Design review of a minibinder against an archaeal Trm112p-like protein

A loop proline, flanked by an isoleucine and nearby methionines, is the landmark of this site on the target, a Trm112p-like protein from Archaea. Its ring offers a nonpolar surface and its backbone carbonyl a hydrogen-bond partner. All structures and binding effects described here are computed, not measured.

Target sequence: MMFRLMDLLACPICKSFPLKLLIFKKGESRKVGKPPKCEEYCGYDGKSVSELDRLHCDICAKVEIIDGMLICPSCGRWYPIEEEIPRMMPDEFREKDEELKFLKKHASAIPSEILMNGKPFHL

Starting 64-residue binder: HIRIANVLVRRPDGSFYPITLEFSEDENGNLVVRRKPSMDLDVAKLVLEGLGIDVNKPIIEVEQ

Predicted starting complex, target first:
């Protein structure tokens, strides 16, 4: 997953935009060419594009997010990024044991509020 | 290995578009992306680019 995707993603439950991003593992992007143009939100700097004096899109485009978490700041739901793929499934399609394994695997990098009170599952 | 990207895309006009992309490899190791027949291809390409995928490389198949 590239930071560019943060300019596109909304919470599937409450429609909140932008989402918060936590990165657990990153690598070097294999993509070559012009950096994608963000319209509203810079996922790299964690700010609206309009709030930034300068953009670092050439640096941003070199990063691939391998493992991480998307967090809805409105409802407190979290969504895994695993093997470069975001999974923002409805609650009824999320498997509790798998989701708890994900939280345990990354517990040291996850804020305690999400670990203990995050939706749909927490420790 | 089958991997599934499931996300809600916020379009520039402020509308929301749910999208599911399924990823696998064929017998030759080519990336295969499966999508529903009704899926907006422009949205699918934006998501593929946001995943760091060259939209000209994967085989795009329609789910039955």
């Amino acid at each position: 997953m590239m930071f560019r995707l943060m300019d596109l993603l909304a919470c599937p439950i409450c429609k909140s935009f932008p989402l918060k991003l936590l990165i657990f593992k990153k690598g070097e992007s294999r993509k070559v060419g012009k950096p994608p143009k963000c319209e509203e939100y810079c996922g790299y700097d964690g700010k609206s594009v309009s709030e930034l004096d300068r953009l670092h899109c050439d640096i941003c485009a070199k990063v691939e997010i391998i493992d991480g978490m998307l967090i809805c700041p409105s409802c407190g739901r979290w969504y895994p990024i695993e093997e470069e793929i975001p999974r923002m499934m409805p609650d009824e399609f999320r498997e509790k044991d798998e989701e708890l394994k994900f939280l345990k695997k990354h517990a040291s990098a996850i804020p305690s509020e999400i670990l203990m009170n995050g939706k749909p599952f927490h420790l | 290995h089958i991997r599934i990207a499931n996300v809600l895309v916020r379009r520039p006009d402020g509308s929301f578009y749910p999208i599911t992309l399924e990823f696998s490899e064929d017998e030759n190791g080519n990336l295969v992306v499966r999508r529903k027949p009704s899926m907006d291809l422009d949205v699918a390409k934006l998501v593929l680019e946001g995943l760091g995928i060259d939209v000209n490389k994967p085989i795009i198949e329609v789910e039955q």

The binder's first strand makes backbone hydrogen bonds with target L8, A10, P86 and M88, while its helix meets the target's N-terminal end. Each variant is built on and compared with the reference, the best design so far, initially the starting binder.

1. R3K/L8I/E49M changes the first strand and the helix. Binder R3 bonds to the target's E83 backbone and rests on I85, binder L8 lies against target A10, P12 and K15, and E49 grazes target M2 and K31. If these changes are introduced, the predicted verdict for binding is impairment. K3 forms a salt bridge with E83 and M49 reaches target P36, but I8 no longer covers K15, and I85 loses its packing with binder positions 3 and 51. The lost packing may outweigh the gains.

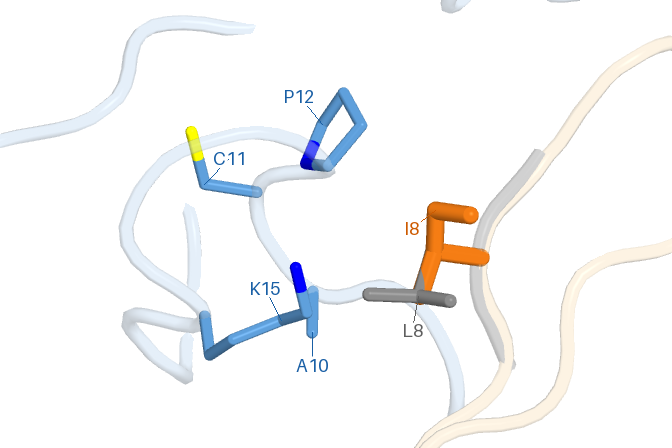
L8I beside target A10, P12 and K15, with the old side chain gray, the new one orange and target residues blue. The close-ups each come from a single predicted structure, whose polar contacts are dashed; the text goes by what most predictions agree on, which may be fewer bonds.

2. V7L/R10N alters the first strand, where V7 sits against target L9, P86 and M88, and R10 touches target F17 and pairs with E40. For binding to the target, the pair is predicted to be roughly neutral, and the reference stays. Both new residues keep the old packing. The E40 salt bridge goes, as do the bond from binder N6 to M88 and the contact of binder L51 with I85. A new salt bridge from binder R3 to target E84 perhaps compensates.

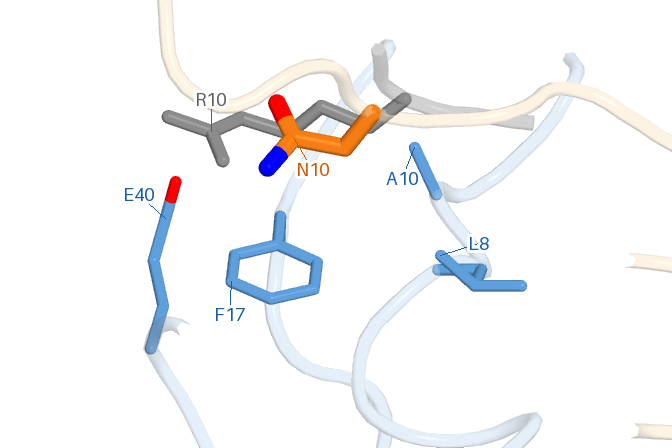
R10N with target L8, A10, F17 and E40.

3. V9W/P12F/G52Y puts aromatics at lightly engaged positions: strand residue V9 skims target L8, loop residue P12 skims target E39, and loop residue G52 skims target M2, K31 and E64. The predicted outcome is a large loss of affinity. W9 and F12 both meet target L8, and Y52 spreads over target M1, M2, S29, K31 and E64, while binder R3 loses its bond to E83. These mostly added contacts do not explain the loss, though replacing loop proline and glycine could strain the binder.

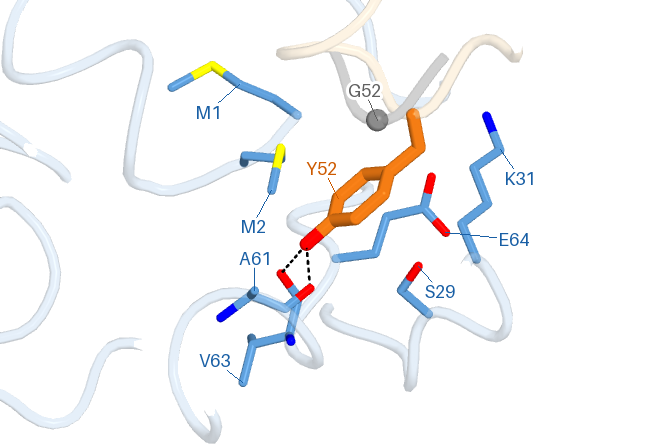
G52Y with target M1, M2, S29, K31, A61, V63 and E64.

4. N6V changes a first-strand residue that makes backbone bonds with target P86 and M88 and leans on M89. With valine introduced, the computed verdict for binding is improvement, and this variant becomes the reference. The same contacts persist, and binder P12 now settles against target E39. Valine favors strand geometry and is nonpolar, so it probably steadies the pairing and suits the methionine better than an amide does.

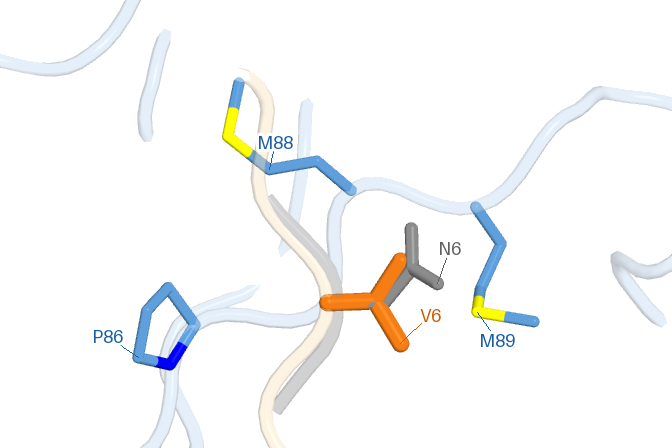
N6V with target P86, M88 and M89.

5. F16W/V47L/E49K involves second-strand F16, which lies on target A10 and K15, and helix residues V47 and E49, which brush target L5 and M2 respectively. For binding, the combination is predicted to be strongly detrimental. No reliable bound arrangement emerges. Crowding by larger side chains or the charge reversal could be responsible, but the changes cannot be separated.

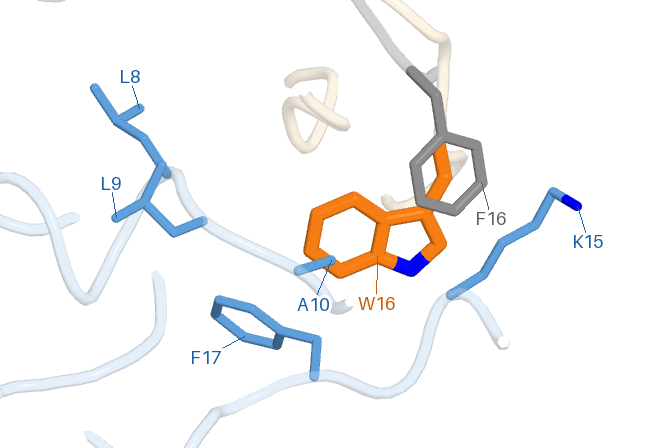
F16W with target L8, L9, A10, K15 and F17.

6. R3F/V6E/L8Q changes the first strand, where R3 touches target I85 and lies near R30, V6 touches target M89, and binder L8 covers target A10, P12 and K15. The prediction is a large loss of affinity. The binder cannot be placed with confidence. Polar side chains at positions 6 and 8 plausibly suit this largely nonpolar surface poorly, although R3F may contribute.

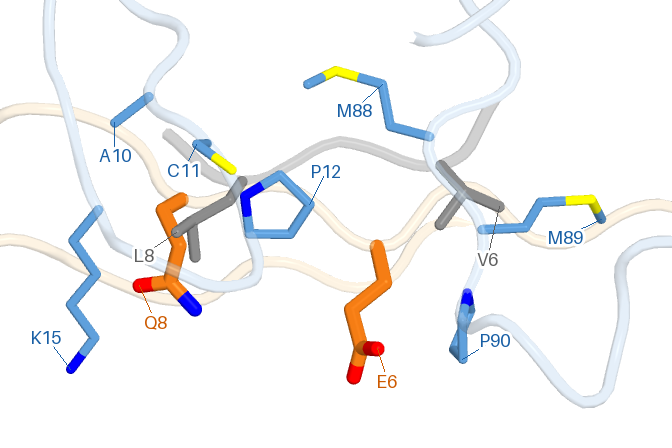
L8Q and V6E with target A10, P12, K15, M88 and M89.

7. R3W/V7W/V47F replaces R3, on target I85, V7, on target L9, P86 and M88, and V47, at the edge of target L5. If these aromatics are introduced, the expected verdict for binding is severe impairment. W7 keeps the valine's partners and bonds to the P86 backbone, and F47 reaches L5 and L9. However, W3 finds no lasting contact, and binder V6 loses its backbone bonds and its packing on M89. The added bulk seems to pry the strand away.

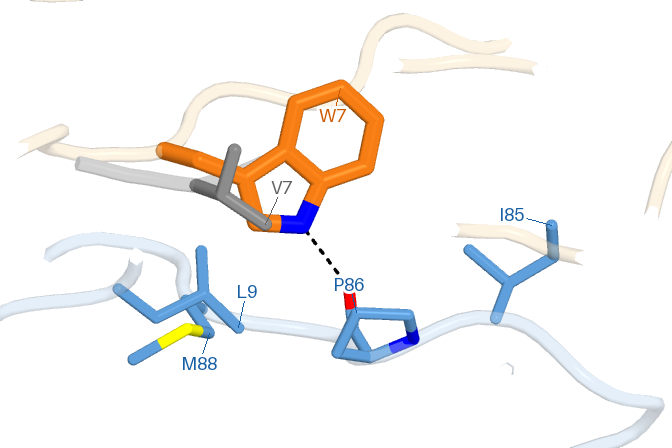
V7W with target L9, I85, P86 and M88.

8. F23R/L51Y/G52D changes second-strand F23, which contacts target I85, helix residue L51, which nestles among target M1, L5, I85 and P86, and G52, which grazes target M2 and K31. For binding, this set is modelled as strongly detrimental. No dependable complex results. New charges and a larger ring around a hydrophobic patch are a plausible cause.

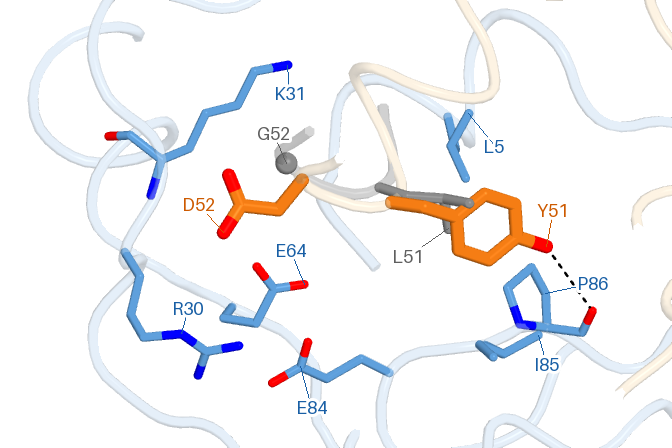
L51Y and G52D with target L5, K31, E64, I85 and P86.

9. V6I/F23V/L51H alters V6, beside target M89, along with F23 and L51, which share target I85. The computed outcome is a large loss of affinity. The binder's position is again uncertain. Polar histidine may be a poor substitute for leucine in this patch, but the other changes cannot be excluded.

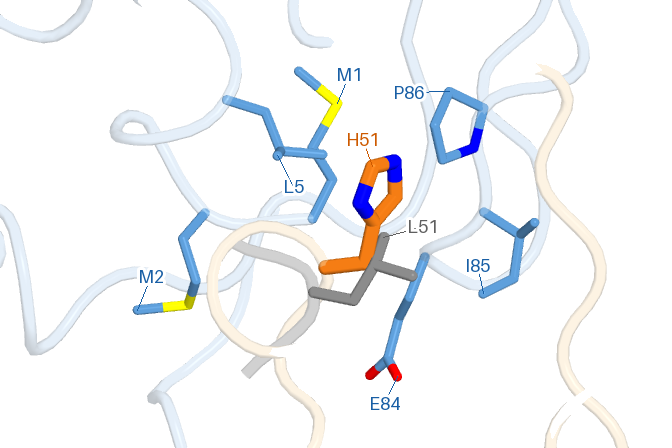
L51H, laid onto the earlier design's pose, with target M1, L5, I85 and P86.

10. L46Y changes a helix residue in glancing contact with target R4, L5 and L8. With tyrosine introduced, the predicted verdict for binding is impairment. Y46 only skims R4 and L8 and no longer reaches L5, so the larger, more polar ring apparently adds bulk without useful packing.

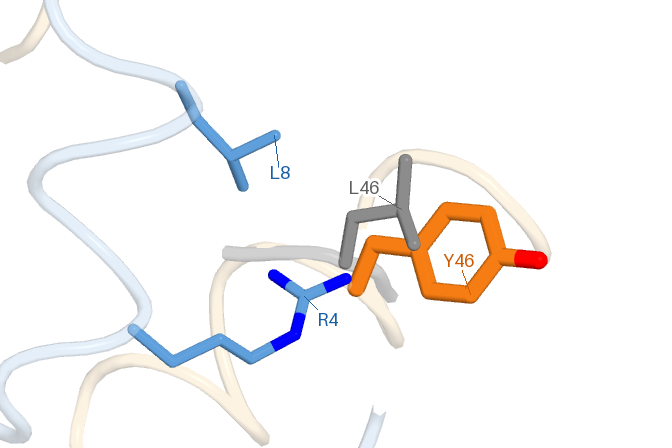
L46Y with target R4 and L8.

11. S38Y/G50A changes loop residue S38, which has no stable target contact, and helix residue G50, whose backbone bonds to target M2. For binding, the pair is predicted to be strongly detrimental. Y38 stays unengaged, A50 keeps the bond and adds packing on target R4 and L5, and binder L46 closes onto target L8. Meanwhile binder R3 leaves I85 and binder P12 leaves E39. The binder may have shifted, but the contacts do not identify the cause.

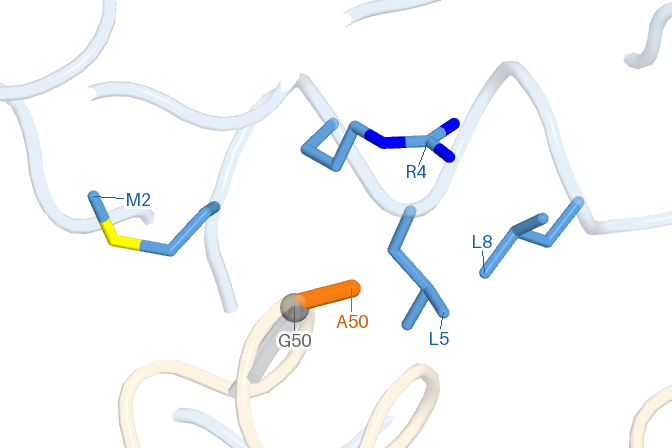
G50A with target M2, R4, L5 and L8.

12. S24T adds a methyl group to a second-strand residue with no lasting target contact. The predicted outcome is essentially no change in affinity, and the N6V design remains the reference. T24 is equally unengaged, which probably explains the indifference.

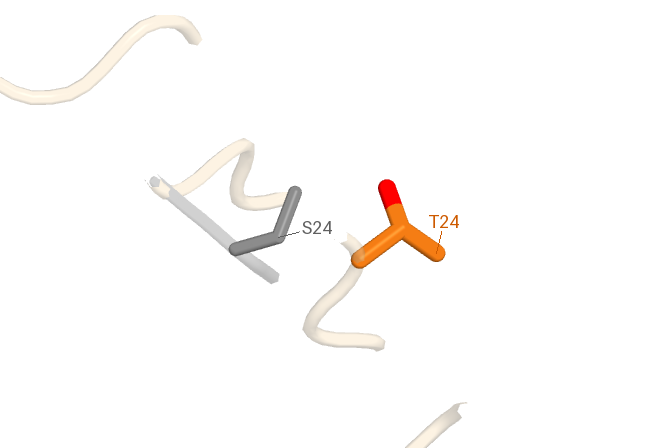
S24T, with no target residue close enough to be drawn.

13. D13S/E49D/G50A changes loop residue D13, which has no regular target partner, E49, which brushes target M2, and G50, which bonds to the M2 backbone. If these are introduced, the computed verdict for binding is improvement, and all three enter the reference. S13 stays free, D49 forms a salt bridge with target K31, and A50 rests on target R4 and L5. Binder L46 gains packing on target L8, while binder L51 loses it on I85. Since G50A also appears in variant 11, the difference may lie in the salt bridge, in D13S or in keeping S38.

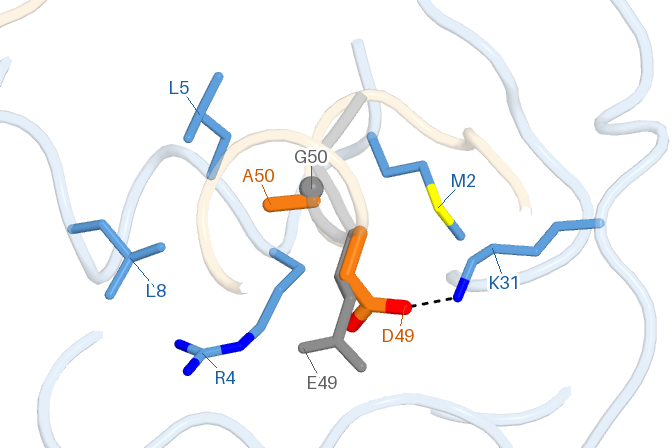
G50A and E49D with target M2, R4, L5, L8 and K31.

14. F23I/P58A changes F23, which lies on target I85, and P58, a loop residue without steady contact. For binding, the pair is predicted to be beneficial, and both changes are carried forward. I23 hardly reaches I85, but binder H1 and R3 gain hydrogen bonds to target E83, and binder P12 meets target E40. The smaller side chain may let the first strand settle closer, although P58A could also matter.

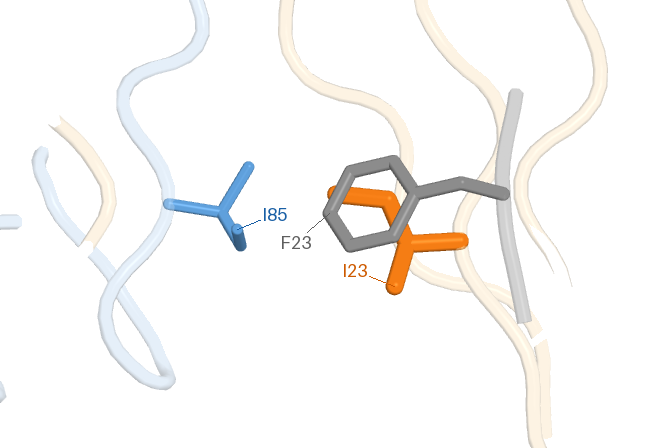
F23I with target I85.

15. E25V removes a charge from the second strand, at a position with no persistent target contact. Predicted affinity is about unchanged, and the reference keeps E25. V25 finds no partner either, so this side chain probably matters little to the interface.

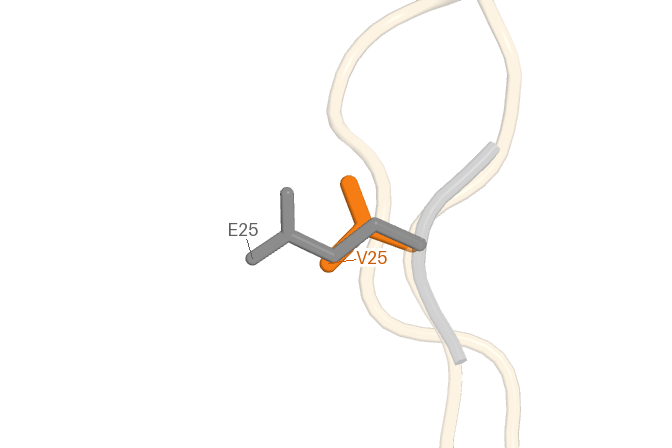
E25V, with no target residue near enough to be drawn.

16. L46K/L51D changes two helix leucines: L46 lies on target L8, and L51 bonds to the target's M1 backbone and contacts M1, I85 and P86. With these charges introduced, the expected verdict for binding is severe impairment. No trustworthy placement is found. Burying charged groups against nonpolar residues is likely costly, though neither change is tested alone.

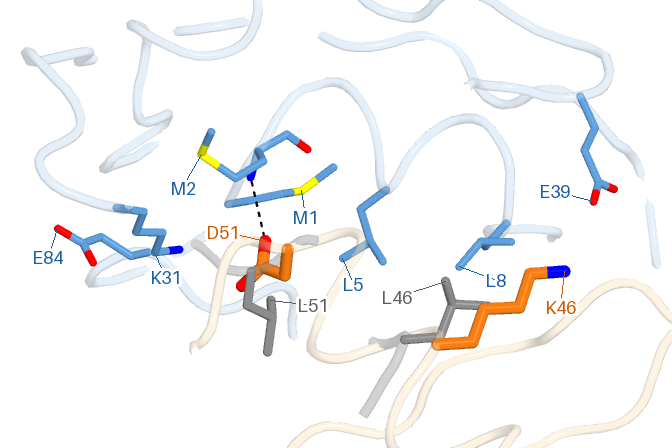
L51D and L46K with target M1, M2, L5, L8, K31, E39 and E84.

The best design is variant 14, which carries N6V/D13S/F23I/E49D/G50A/P58A. It is predicted to bind far better than the start, and its interface is modelled with confidence.

Final sequence: HIRIAVVLVRRPSGSFYPITLEISEDENGNLVVRRKPSMDLDVAKLVLDALGIDVNKAIIEVEQ

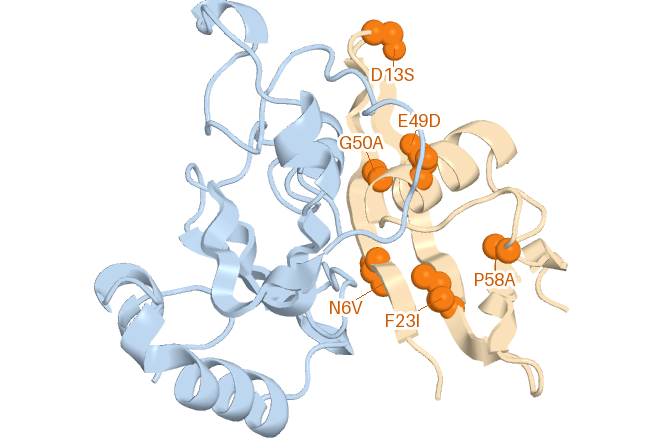
The final complex, with the target pale blue, the binder pale orange and side chains that differ from the start as orange spheres.

The predictions favor a binder whose first strand pairs with the target backbone through positions 6, 8 and 10 and carries moderately sized nonpolar side chains: valine at 6 against target M89, valine or perhaps leucine at 7 against L9, P86 and M88, and leucine at 8 against A10, P12 and K15, with binder F16 alongside. Valine at 6 is the only gain traced to a single change. In the helix, they favor leucine at 46 against target L8 and at 51 against target M1, I85 and P86.

Polar partners suit the rim, where binder H1 and R3 meet target E83, R10 meets E40, R11 meets E39 and D49 meets K31. Aspartate at 49, alanine at 50 and isoleucine at 23 are supported only in combination, while positions 24 and 25 tolerate the changes tried. The predictions argue against tyrosine at 46 and, on the weaker evidence of combined changes, against polar or charged replacements for the nonpolar residues at 6, 8, 46 and 51, and against loading the interface with large aromatics, even when they add contacts.